A nanobody against Paenibacillus thioredoxin 1

A phenylalanine on a surface loop is the most distinctive residue of this site on thioredoxin 1 from Paenibacillus. Its ring is flanked by threonines, and an arginine, an asparagine, an aspartate and a leucine lie nearby. The binder is a nanobody of 115 residues, numbered sequentially along the chain and not by an antibody scheme. All structures and binding effects described here are calculated, and none is measured.

Target sequence: MSLNQLTDQQLQEAIASGATVLVLYRSTFCTPCHTIAGQLEAAIPSLRGEMTVASVNIDLFPQTAAPLELRAVPAMALYKDGEPITIMRTFVACQSFIQILSQRTKQ

Starting nanobody: EVQLVESGGGLVQAGESLRLSCAASGSSLSFDSAGWYRQPPGKQREGVAAIDSKGEAEYAESVKGRFAISKANAKNTVYLQMNSLRPEDTAVYYCKVKYRGNQYWGQGTQVTVSS

Modelled complex:
């Protein structure tokens, strides 16, 4: 199942809706981003109905990264009610979070 | 080993079109990913368009609907079709490709759009 790739406007609309949104910040040429995206895509079926999962390309939409002060990809942020409640700023943090999500659904 | 050469830049008037090409010299290549970046005068380099290994294209908001990226792996070439050009599209355009885990940049080609 593929991640929904959002523009800046689509991301702003999803966040403004108040929905729970998990966003992967990536770039086209980032090899570690592909690894995280694949792991996240594998976890999406077990998250059905709990949150929206999507990605945004910060090379094309750099304004999306500025509010979180992201300096590297991959990174992820979990938004709830319009606010980022958790920010994963490193590859290891992203990977660990996805593993936690996957383990929760196996219980 | 892999050398990228951009072509197709130049001076045009607003509303006109240009097609940029980025060709790899040497052996036949199959690019994993490709993209176009630009550096406007006095500004930082910014992403314009990218195409991933699945052939899915993405665009910066300022060019969406006017520019189209494509790749022709049999020709080792990446293209950027630029339509409805505006003065703010004036920049040095650079191609970038990814092949077998390595990333390569072209030297850049100047595009100047006069009003």
């Amino acid at each position: 199942m593929s991640l929904n790739q959002l523009t800046d406007q689509q991301l702003q609309e999803a966040i403004a809706s108040g929905a729970t949104v998990l966003v992967l910040y990536r770039s086209t040429f980032c090899t570690p981003c592909h690894t995280i995206a694949g792991q996240l895509e594998a976890a999406i079926p077990s998250l059905r109905g709990e949150m929206t999962v999507a990605s945004v390309n910060i090379d094309l939409f750099p304004q999306t990264a500025a509010p979180l002060e992201l300096r590297a990809v991959p990174a992820m942020a979990l938004y709830k009610d319009g606010e980022p409640i958790t920010i994963m700023r490193t590859f290891v943090a992203c990977q660990s979070f996805i593993q936690i999500l996957s383990q929760r659904t196996k219980q | 080993e892999v050398q990228l050469v951009e072509s197709g830049g130049g001076l045009v008037q607003a509303g006109e079109s240009l097609r940029l090409s980025c060709a790899a010299s040497g052996s036949s290549l199959s690019f994993d990913s490709a993209g176009w970046y630009r550096q406007p005068p006095g500004k930082q380099r910014e992403g314009v368009a990218a195409i991933d290994s699945k052939g899915e294209a993405e665009y910066a908001e300022s060019v969406k609907g006017r520019f189209a990226i494509s790749k022709a792996n049999a020709k080792n070439t990446v293209y950027l079709q630029m339509n409805s050009l505006r003065p703010e599209d004036t920049a040095v355009y650079y191609c970038k490709v990814k092949y077998r885990g390595n990333q390569y940049w072209g030297q850049g080609t100047q595009v100047t759009v006069s009003s």

In the starting model, the binder's Ser33 (CDR1), Tyr37 (framework), Lys96 and Lys98 (both CDR3) surround the target's Phe29, and Gln103 of CDR3 hydrogen-bonds to its backbone. In CDR2, Ala50 rests against the target's Thr28, while Glu58 forms a salt bridge with Arg26 and a hydrogen bond with Asn57. The framework's Tyr37 and Gly47 hydrogen-bond to the target's Asp59. Each design below edits the binder and is compared with the parent, meaning the best design up to that point.

The pair F31L and A34E, both in CDR1, is computed to be strongly unfavorable. In the parent, Phe31 has no lasting contact with the target and Ala34 only grazes the target's Phe29. The edited nanobody cannot be placed reliably on the target. Both residues may support the binder's own fold, which a lost ring or a new charge could disturb. The starting design remains the parent.

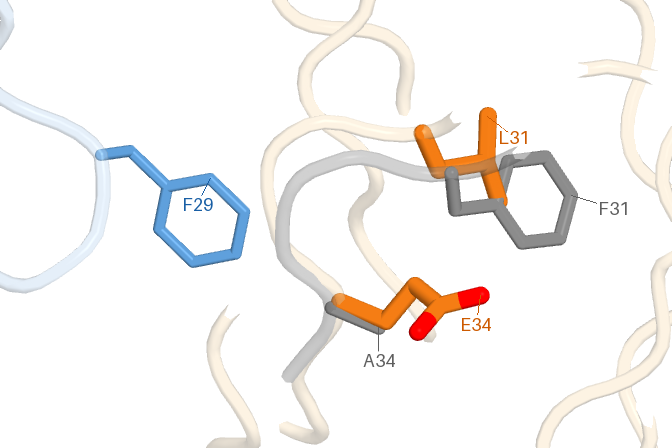
F31L and A34E near the target's Phe29, overlaid on the parent's pose, with old side chains gray, new ones orange and target residues blue. The close-ups each come from a single predicted structure, whose polar contacts are dashed; the description keeps to bonds found in a majority of the models.

With S33A in CDR1 and K98L and N102T in CDR3, predicted binding is greatly improved. Ala33 keeps the serine's contact with the target's Phe29 and adds Thr28. Leu98 gives up the lysine's hydrogen bond to the target's Thr31 but stays against Phe29, and position 102 makes no consistent contact before or after. Removing a hydroxyl and a charge from beside an aromatic ring plausibly makes the ring easier to bury, although no edit is tested alone. This design becomes the parent.

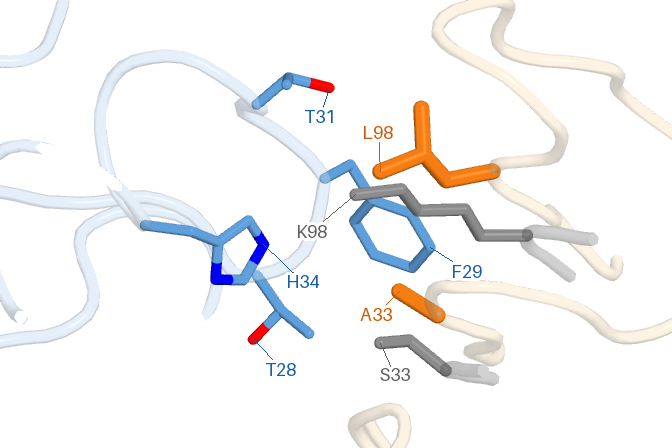
S33A and K98L with the target's Thr28, Phe29, Thr31 and His34.

A design carrying D52G and E58I in CDR2 and V97A in CDR3 is much less likely to bind, by the model. Ile58 lies against the target's Gln5, Asn57 and Leu60, but it can form neither the glutamate's salt bridge to Arg26 nor its hydrogen bond to Asn57. Positions 52 and 97 stay at the margin of the interface. The likely lesson is that nonpolar contact does not replace a matched charge, and the edits are dropped.

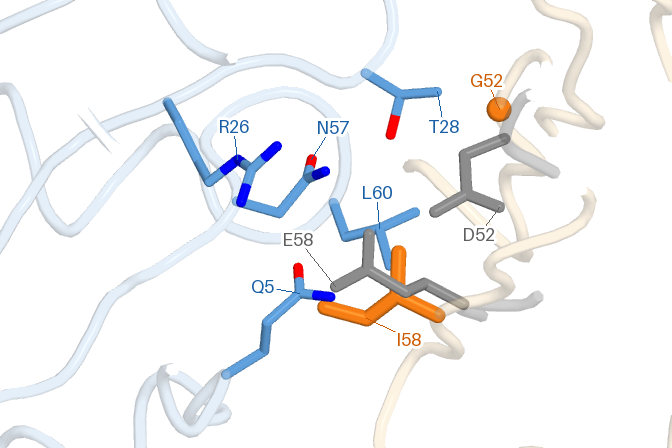
E58I and D52G with the target's Gln5, Arg26, Thr28, Asn57 and Leu60.

Combining E58N and Y59D in CDR2 with K96Y in CDR3 sharply reduces predicted binding. The model finds no dependable arrangement for the complex, so only the old contacts offer clues. Asparagine is shorter than the glutamate that reached the target's Arg26, and it has no charge. Tyrosine puts a bulky ring where Lys96 lay against Phe29, and aspartate replaces a peripheral aromatic residue. Any of these could be responsible, and the parent stands.

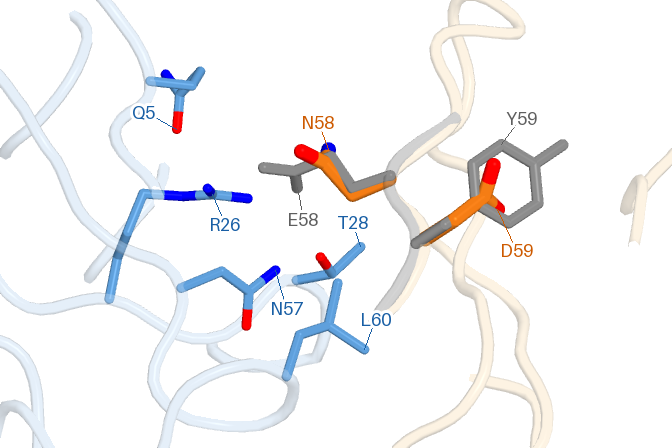
E58N and Y59D overlaid on the parent's pose, near the target's Arg26, Asn57 and Leu60.

The neighboring CDR2 edits A50V and I51V are computed to be favorable. Ala50 reached only the target's Thr28, whereas Val50 also meets Phe29, Asp59 and Leu60. Its extra methyl groups appear to fill a space between the target loops that carry these residues. Position 51 merely brushes Thr28 in either form, so the contacts point to Val50 without proving its share. Both edits pass into the new parent.

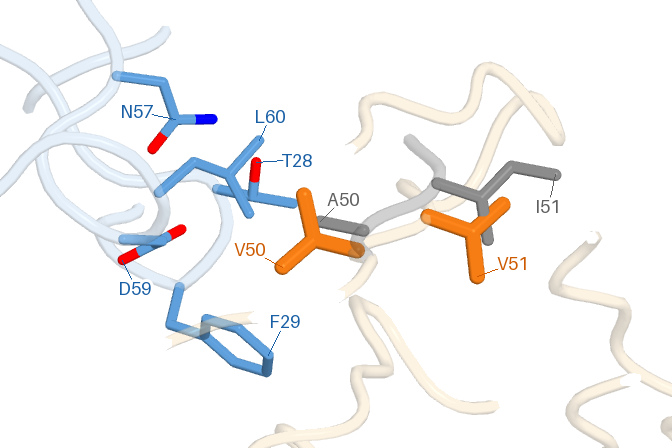
A50V and I51V with the target's Thr28, Phe29, Asn57, Asp59 and Leu60.

When V51N and E58Q are made in CDR2, predicted binding is reduced. Gln58 keeps the hydrogen bond to the target's Asn57 and adds one to Gln5, but the salt bridge to Arg26 is gone. Elsewhere the binder's Tyr37 hydrogen-bonds to the target's Asp59, and Gln103 settles against Phe29. These gains do not compensate, which suggests that the charge at 58 matters, though the polar Asn51 may also unsettle the binder's core. Neither edit is kept.

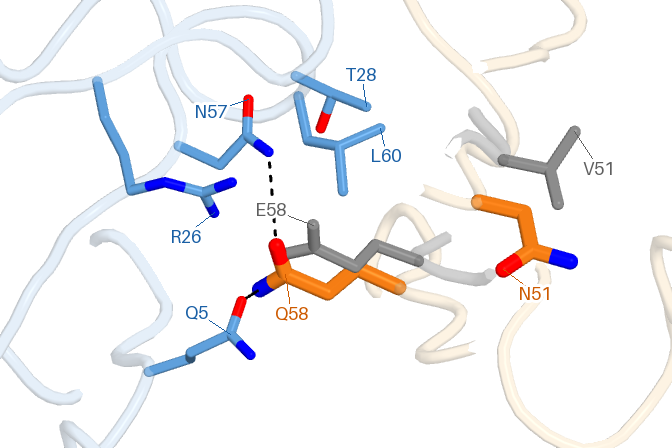
E58Q and V51N with the target's Gln5, Arg26, Thr28, Asn57 and Leu60.

V50L in CDR2 together with L98F in CDR3 makes the nanobody far less likely to bind, by the model. Leu50 touches the same target residues as valine, and Phe98 lies against the target's Phe29 as leucine did. The contacts therefore do not explain the loss. Both side chains are larger, so crowding is one possibility. The parent is retained.

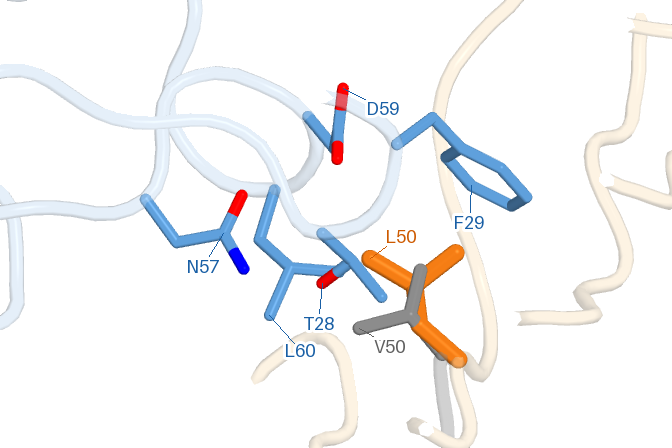
V50L with the target's Thr28, Phe29, Asn57, Asp59 and Leu60.

The set D52Y and Y59M in CDR2, with L98N in CDR3, is computed to be highly unfavorable. Tyr52 presses against the target's Thr28, which aspartate hardly reached, and the binder's Tyr37 and Gly47 hydrogen-bond to the target's Asp59. However, Ala33 loses Thr28, and Val50 loses Phe29 and Asp59. The new ring may shift the binder off its close fit, while Asn98 sets a polar amide against Phe29. Met59 stays peripheral, and nothing is carried forward.

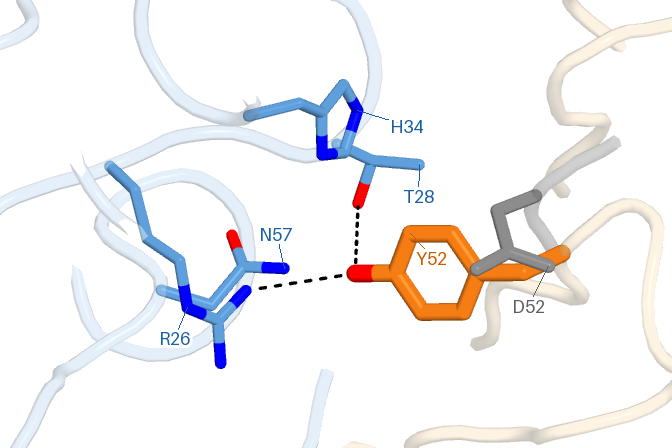
D52Y with the target's Arg26, Thr28, His34 and Asn57.

For A33L in CDR1 with E58V in CDR2, predicted binding falls steeply. No trustworthy model of the complex emerges. Leucine may be too large for the spot that Ala33 occupies against the target's Thr28 and Phe29, and valine cannot pair with Arg26 as Glu58 does. Either change could account for the result, and the parent stays.

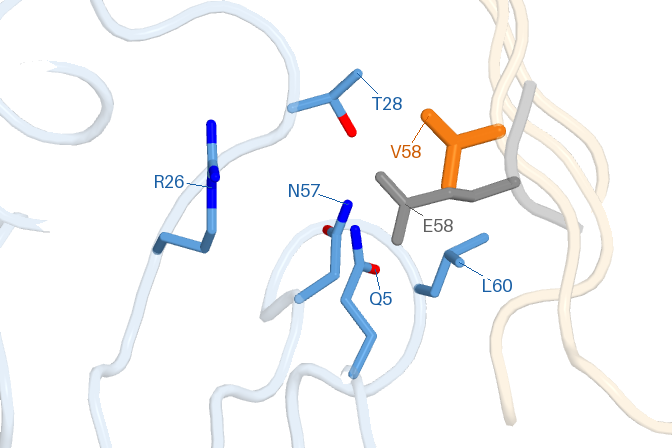
E58V with the target's Gln5, Arg26, Thr28, Asn57 and Leu60.

With the CDR3 edits V97K and L98I, the design is less likely to bind, by the model. Lys97 loses the valine's faint contact with the target's Phe29, and Ile98 still touches the ring. The binder's Glu58 gains a hydrogen bond to the target's Thr28, but Tyr37 comes away from Phe29. Isoleucine branches closer to the backbone than leucine and may seat the ring differently, or the new charge may disturb CDR3. The edits are set aside.

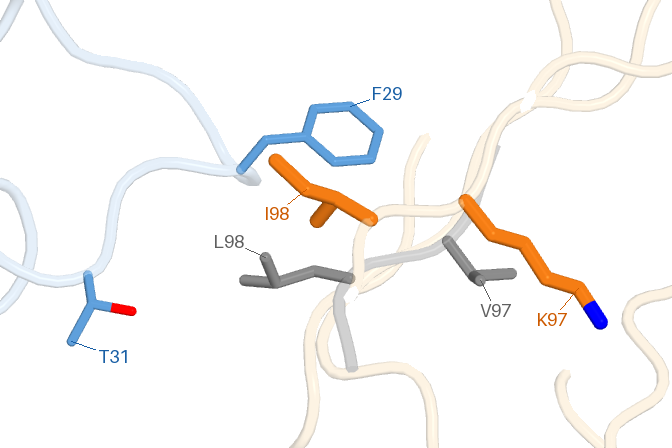
L98I and V97K with the target's Phe29 and Thr31.

Introducing A34G and G35D in CDR1 and V97P in CDR3 is computed to be very unfavorable. All three original residues make only glancing contact with the target's Phe29, yet the model can no longer position the binder with confidence. Glycine loosens a backbone, proline removes a backbone hydrogen-bond donor, and aspartate adds a charge where there was no side chain. Damage to the structure supporting the interface is a reasonable inference, and the parent is kept.

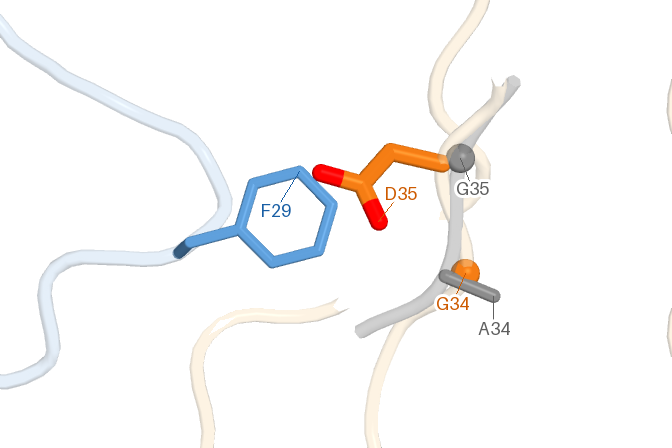
G35D and A34G overlaid on the parent's pose, near the target's Phe29.

After Y59F in CDR2 and V97I in CDR3, predicted binding is essentially unchanged. Phe59 still skims the target's Leu60, though no longer Phe61, and Ile97 is as marginal to Phe29 as valine was. Both edits preserve the character of their side chains, and the tyrosine hydroxyl appears dispensable. With no clear gain, the parent is not replaced.

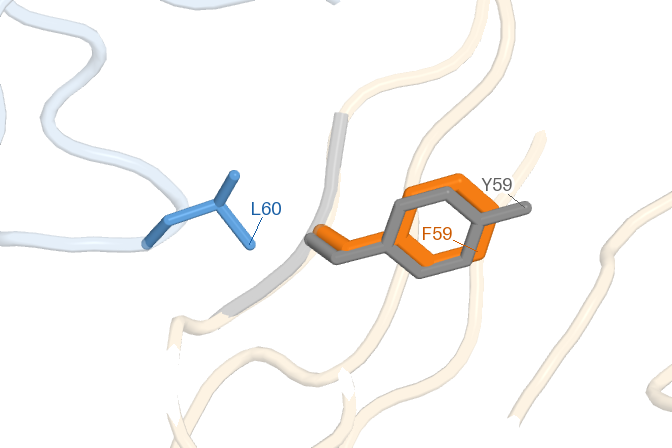
Y59F with the target's Leu60.

V50A in CDR2, joined by T102I and Q103I in CDR3, greatly reduces predicted binding. Ala50 retains only the target's Thr28, giving up Phe29, Asp59 and Leu60. Ile103 cannot make the glutamine's hydrogen bond to the Phe29 backbone and scarcely reaches that residue, while position 102 stays clear of the target. Losing both packing and a polar anchor probably explains the decline, and the design is discarded.

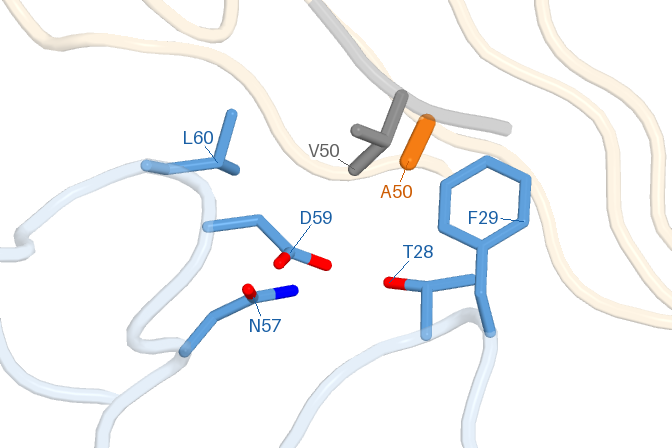
V50A with the target's Thr28, Phe29, Asn57, Asp59 and Leu60.

A nanobody with G35Y in CDR1 and V51A in CDR2 is much less likely to bind, by the model. Its placement on the target is too uncertain to yield contacts. The parent's Gly35 lies just at the edge of the target's Phe29, so a tyrosine there could occupy room that the target's ring needs. Ala51 may also leave a gap within the binder. The parent carries on.

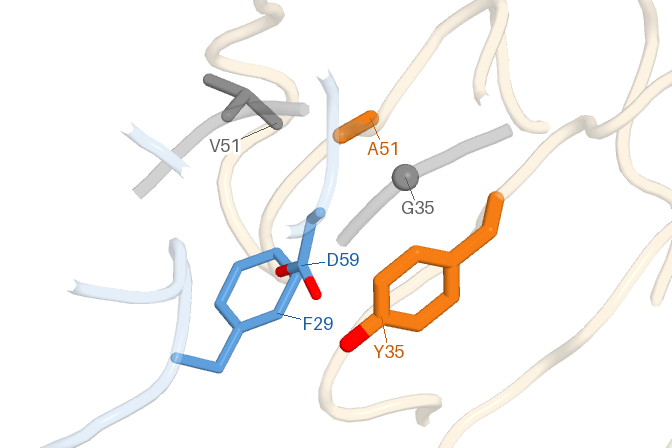
G35Y and V51A overlaid on the parent's pose, near the target's Phe29 and Asp59.

The combination of V50I in CDR2 with L98F and Q103S in CDR3 is computed to be unfavorable. Ile50 and Phe98 keep the same target partners as the residues they replace. The visible loss is at position 103, where serine, apparently too short, drops the hydrogen bond to the backbone of the target's Phe29. The added bulk at 50 and 98 brings no new partner in return, and the edits are not adopted.

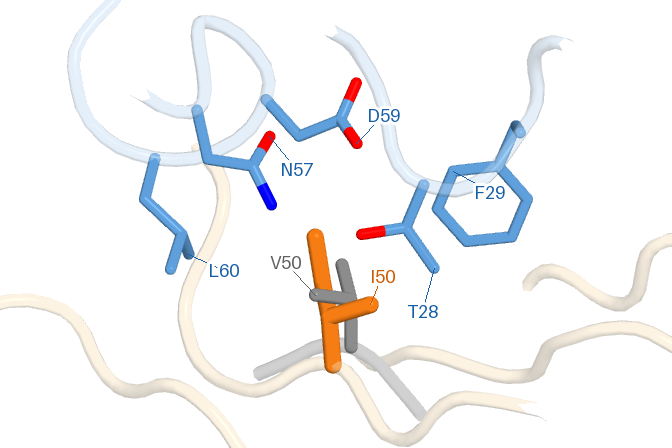
V50I with the target's Thr28, Phe29, Asn57, Asp59 and Leu60.

Predicted binding is greatly reduced by Y59R in CDR2 with K96E in CDR3. The model offers no convincing complex. The long chain of Lys96 lay against the target's Phe29, and glutamate both shortens that nonpolar surface and reverses the charge. Arg59 replaces a ring at the rim of the site, near the target's Leu60. The two effects cannot be separated, and the parent holds.

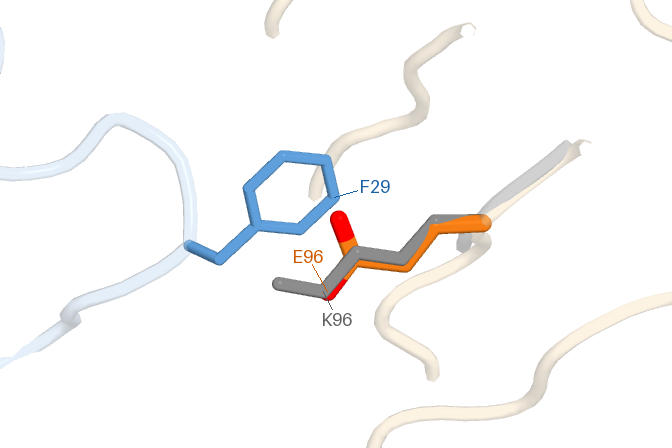
K96E overlaid on the parent's pose, near the target's Phe29.

With S30R in CDR1 and V50A and V51I in CDR2, the design is less likely to bind, by the model. The CDR2 edits restore the starting residues, and Ala50 again touches only the target's Thr28. Neither serine nor arginine at position 30 engages the target consistently. This near reversal supports the value of the valine pair, most plausibly through Val50, and the parent keeps both valines.

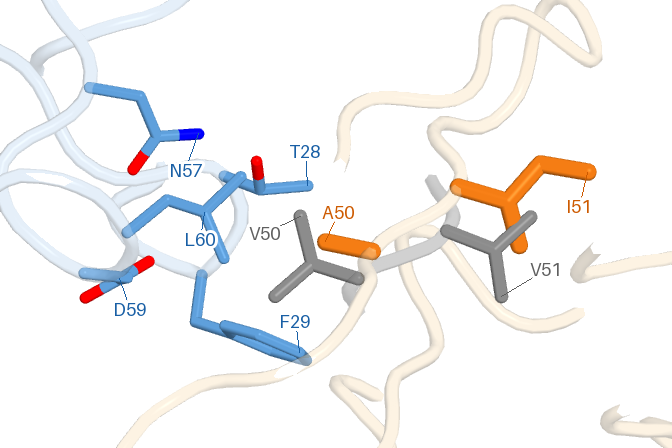
V50A and V51I with the target's Thr28, Phe29, Asn57, Asp59 and Leu60.

Together, A33G and G35S in CDR1 and Y59T in CDR2 are computed to be strongly unfavorable. The binder's position on the target becomes uncertain. Gly33 lacks the methyl group that met the target's Thr28 and Phe29, Ser35 adds a polar group close to the ring, and Thr59 removes an aromatic side chain at the rim. The surroundings of Phe29 may tolerate little change in size, and none of the edits is retained.

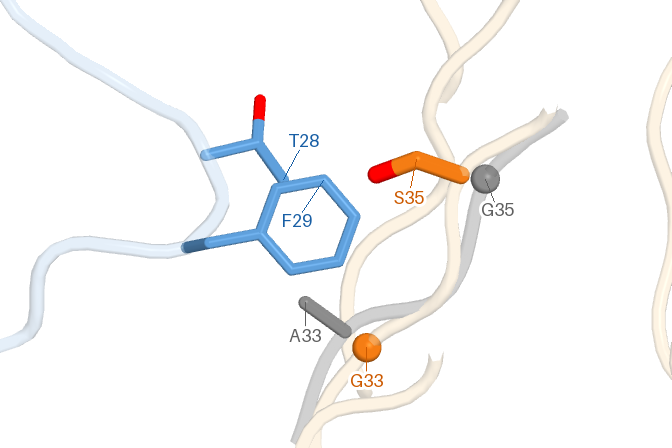
A33G and G35S overlaid on the parent's pose, near the target's Thr28 and Phe29.

The CDR2 edits V50L, D52T and Y59R lower predicted binding by a wide margin. Leu50 keeps the valine's target partners, Thr52 and Arg59 remain peripheral, and the binder's Tyr37 and Gly47 even gain hydrogen bonds to the target's Asp59. The contacts give no clear cause. Leucine at 50 and arginine at 59 each appear in another poorly performing design, but neither is tested alone. The parent is unchanged.

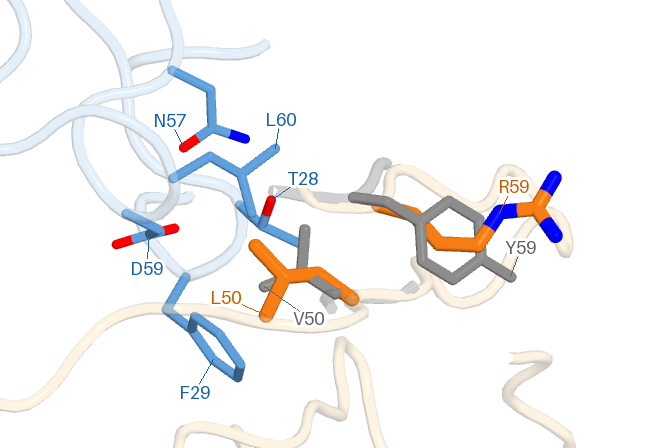
V50L and Y59R with the target's Thr28, Phe29, Asn57, Asp59 and Leu60.

The best design overall carries S33A, A50V, I51V, K98L and N102T. Its predicted binding is greatly improved over the start, and its interface is modelled with confidence.

Final nanobody: EVQLVESGGGLVQAGESLRLSCAASGSSLSFDAAGWYRQPPGKQREGVAVVDSKGEAEYAESVKGRFAISKANAKNTVYLQMNSLRPEDTAVYYCKVLYRGTQYWGQGTQVTVSS

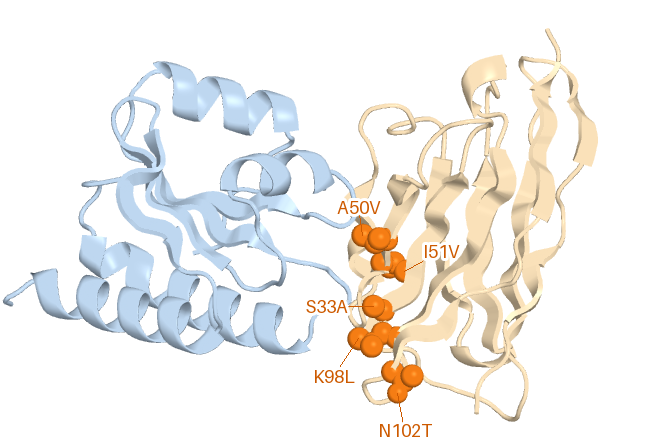
The final complex, with the target pale blue, the binder pale orange and side chains that differ from the start as orange spheres.

The predictions favor a binder that encloses the target's Phe29 in a close-fitting, largely nonpolar pocket. That means a small alanine at 33, a leucine at 98, the ring of Tyr37 and the long chain of Lys96, with glycine at 35 apparently leaving room. Valine at 50 bridges the target's Thr28, Phe29, Asp59 and Leu60, and designs with smaller or larger residues there fare worse. The favored polar anchors are a glutamate at 58, for the target's Arg26 and Asn57, and a glutamine at 103, for the Phe29 backbone.

Because edits come in groups, these preferences are inferences. The predictions argue against added bulk around Phe29, loss of the charge at 58, and drastic changes at supporting positions such as 34, 35, 59 and 97, although conservative swaps at 59 and 97 are tolerated. Extra hydrogen bonds to the target's Asp59 rescue none of the designs that gain them, so the predictions favor preserving the fit around Phe29 and the salt bridge to Arg26 over adding such bonds.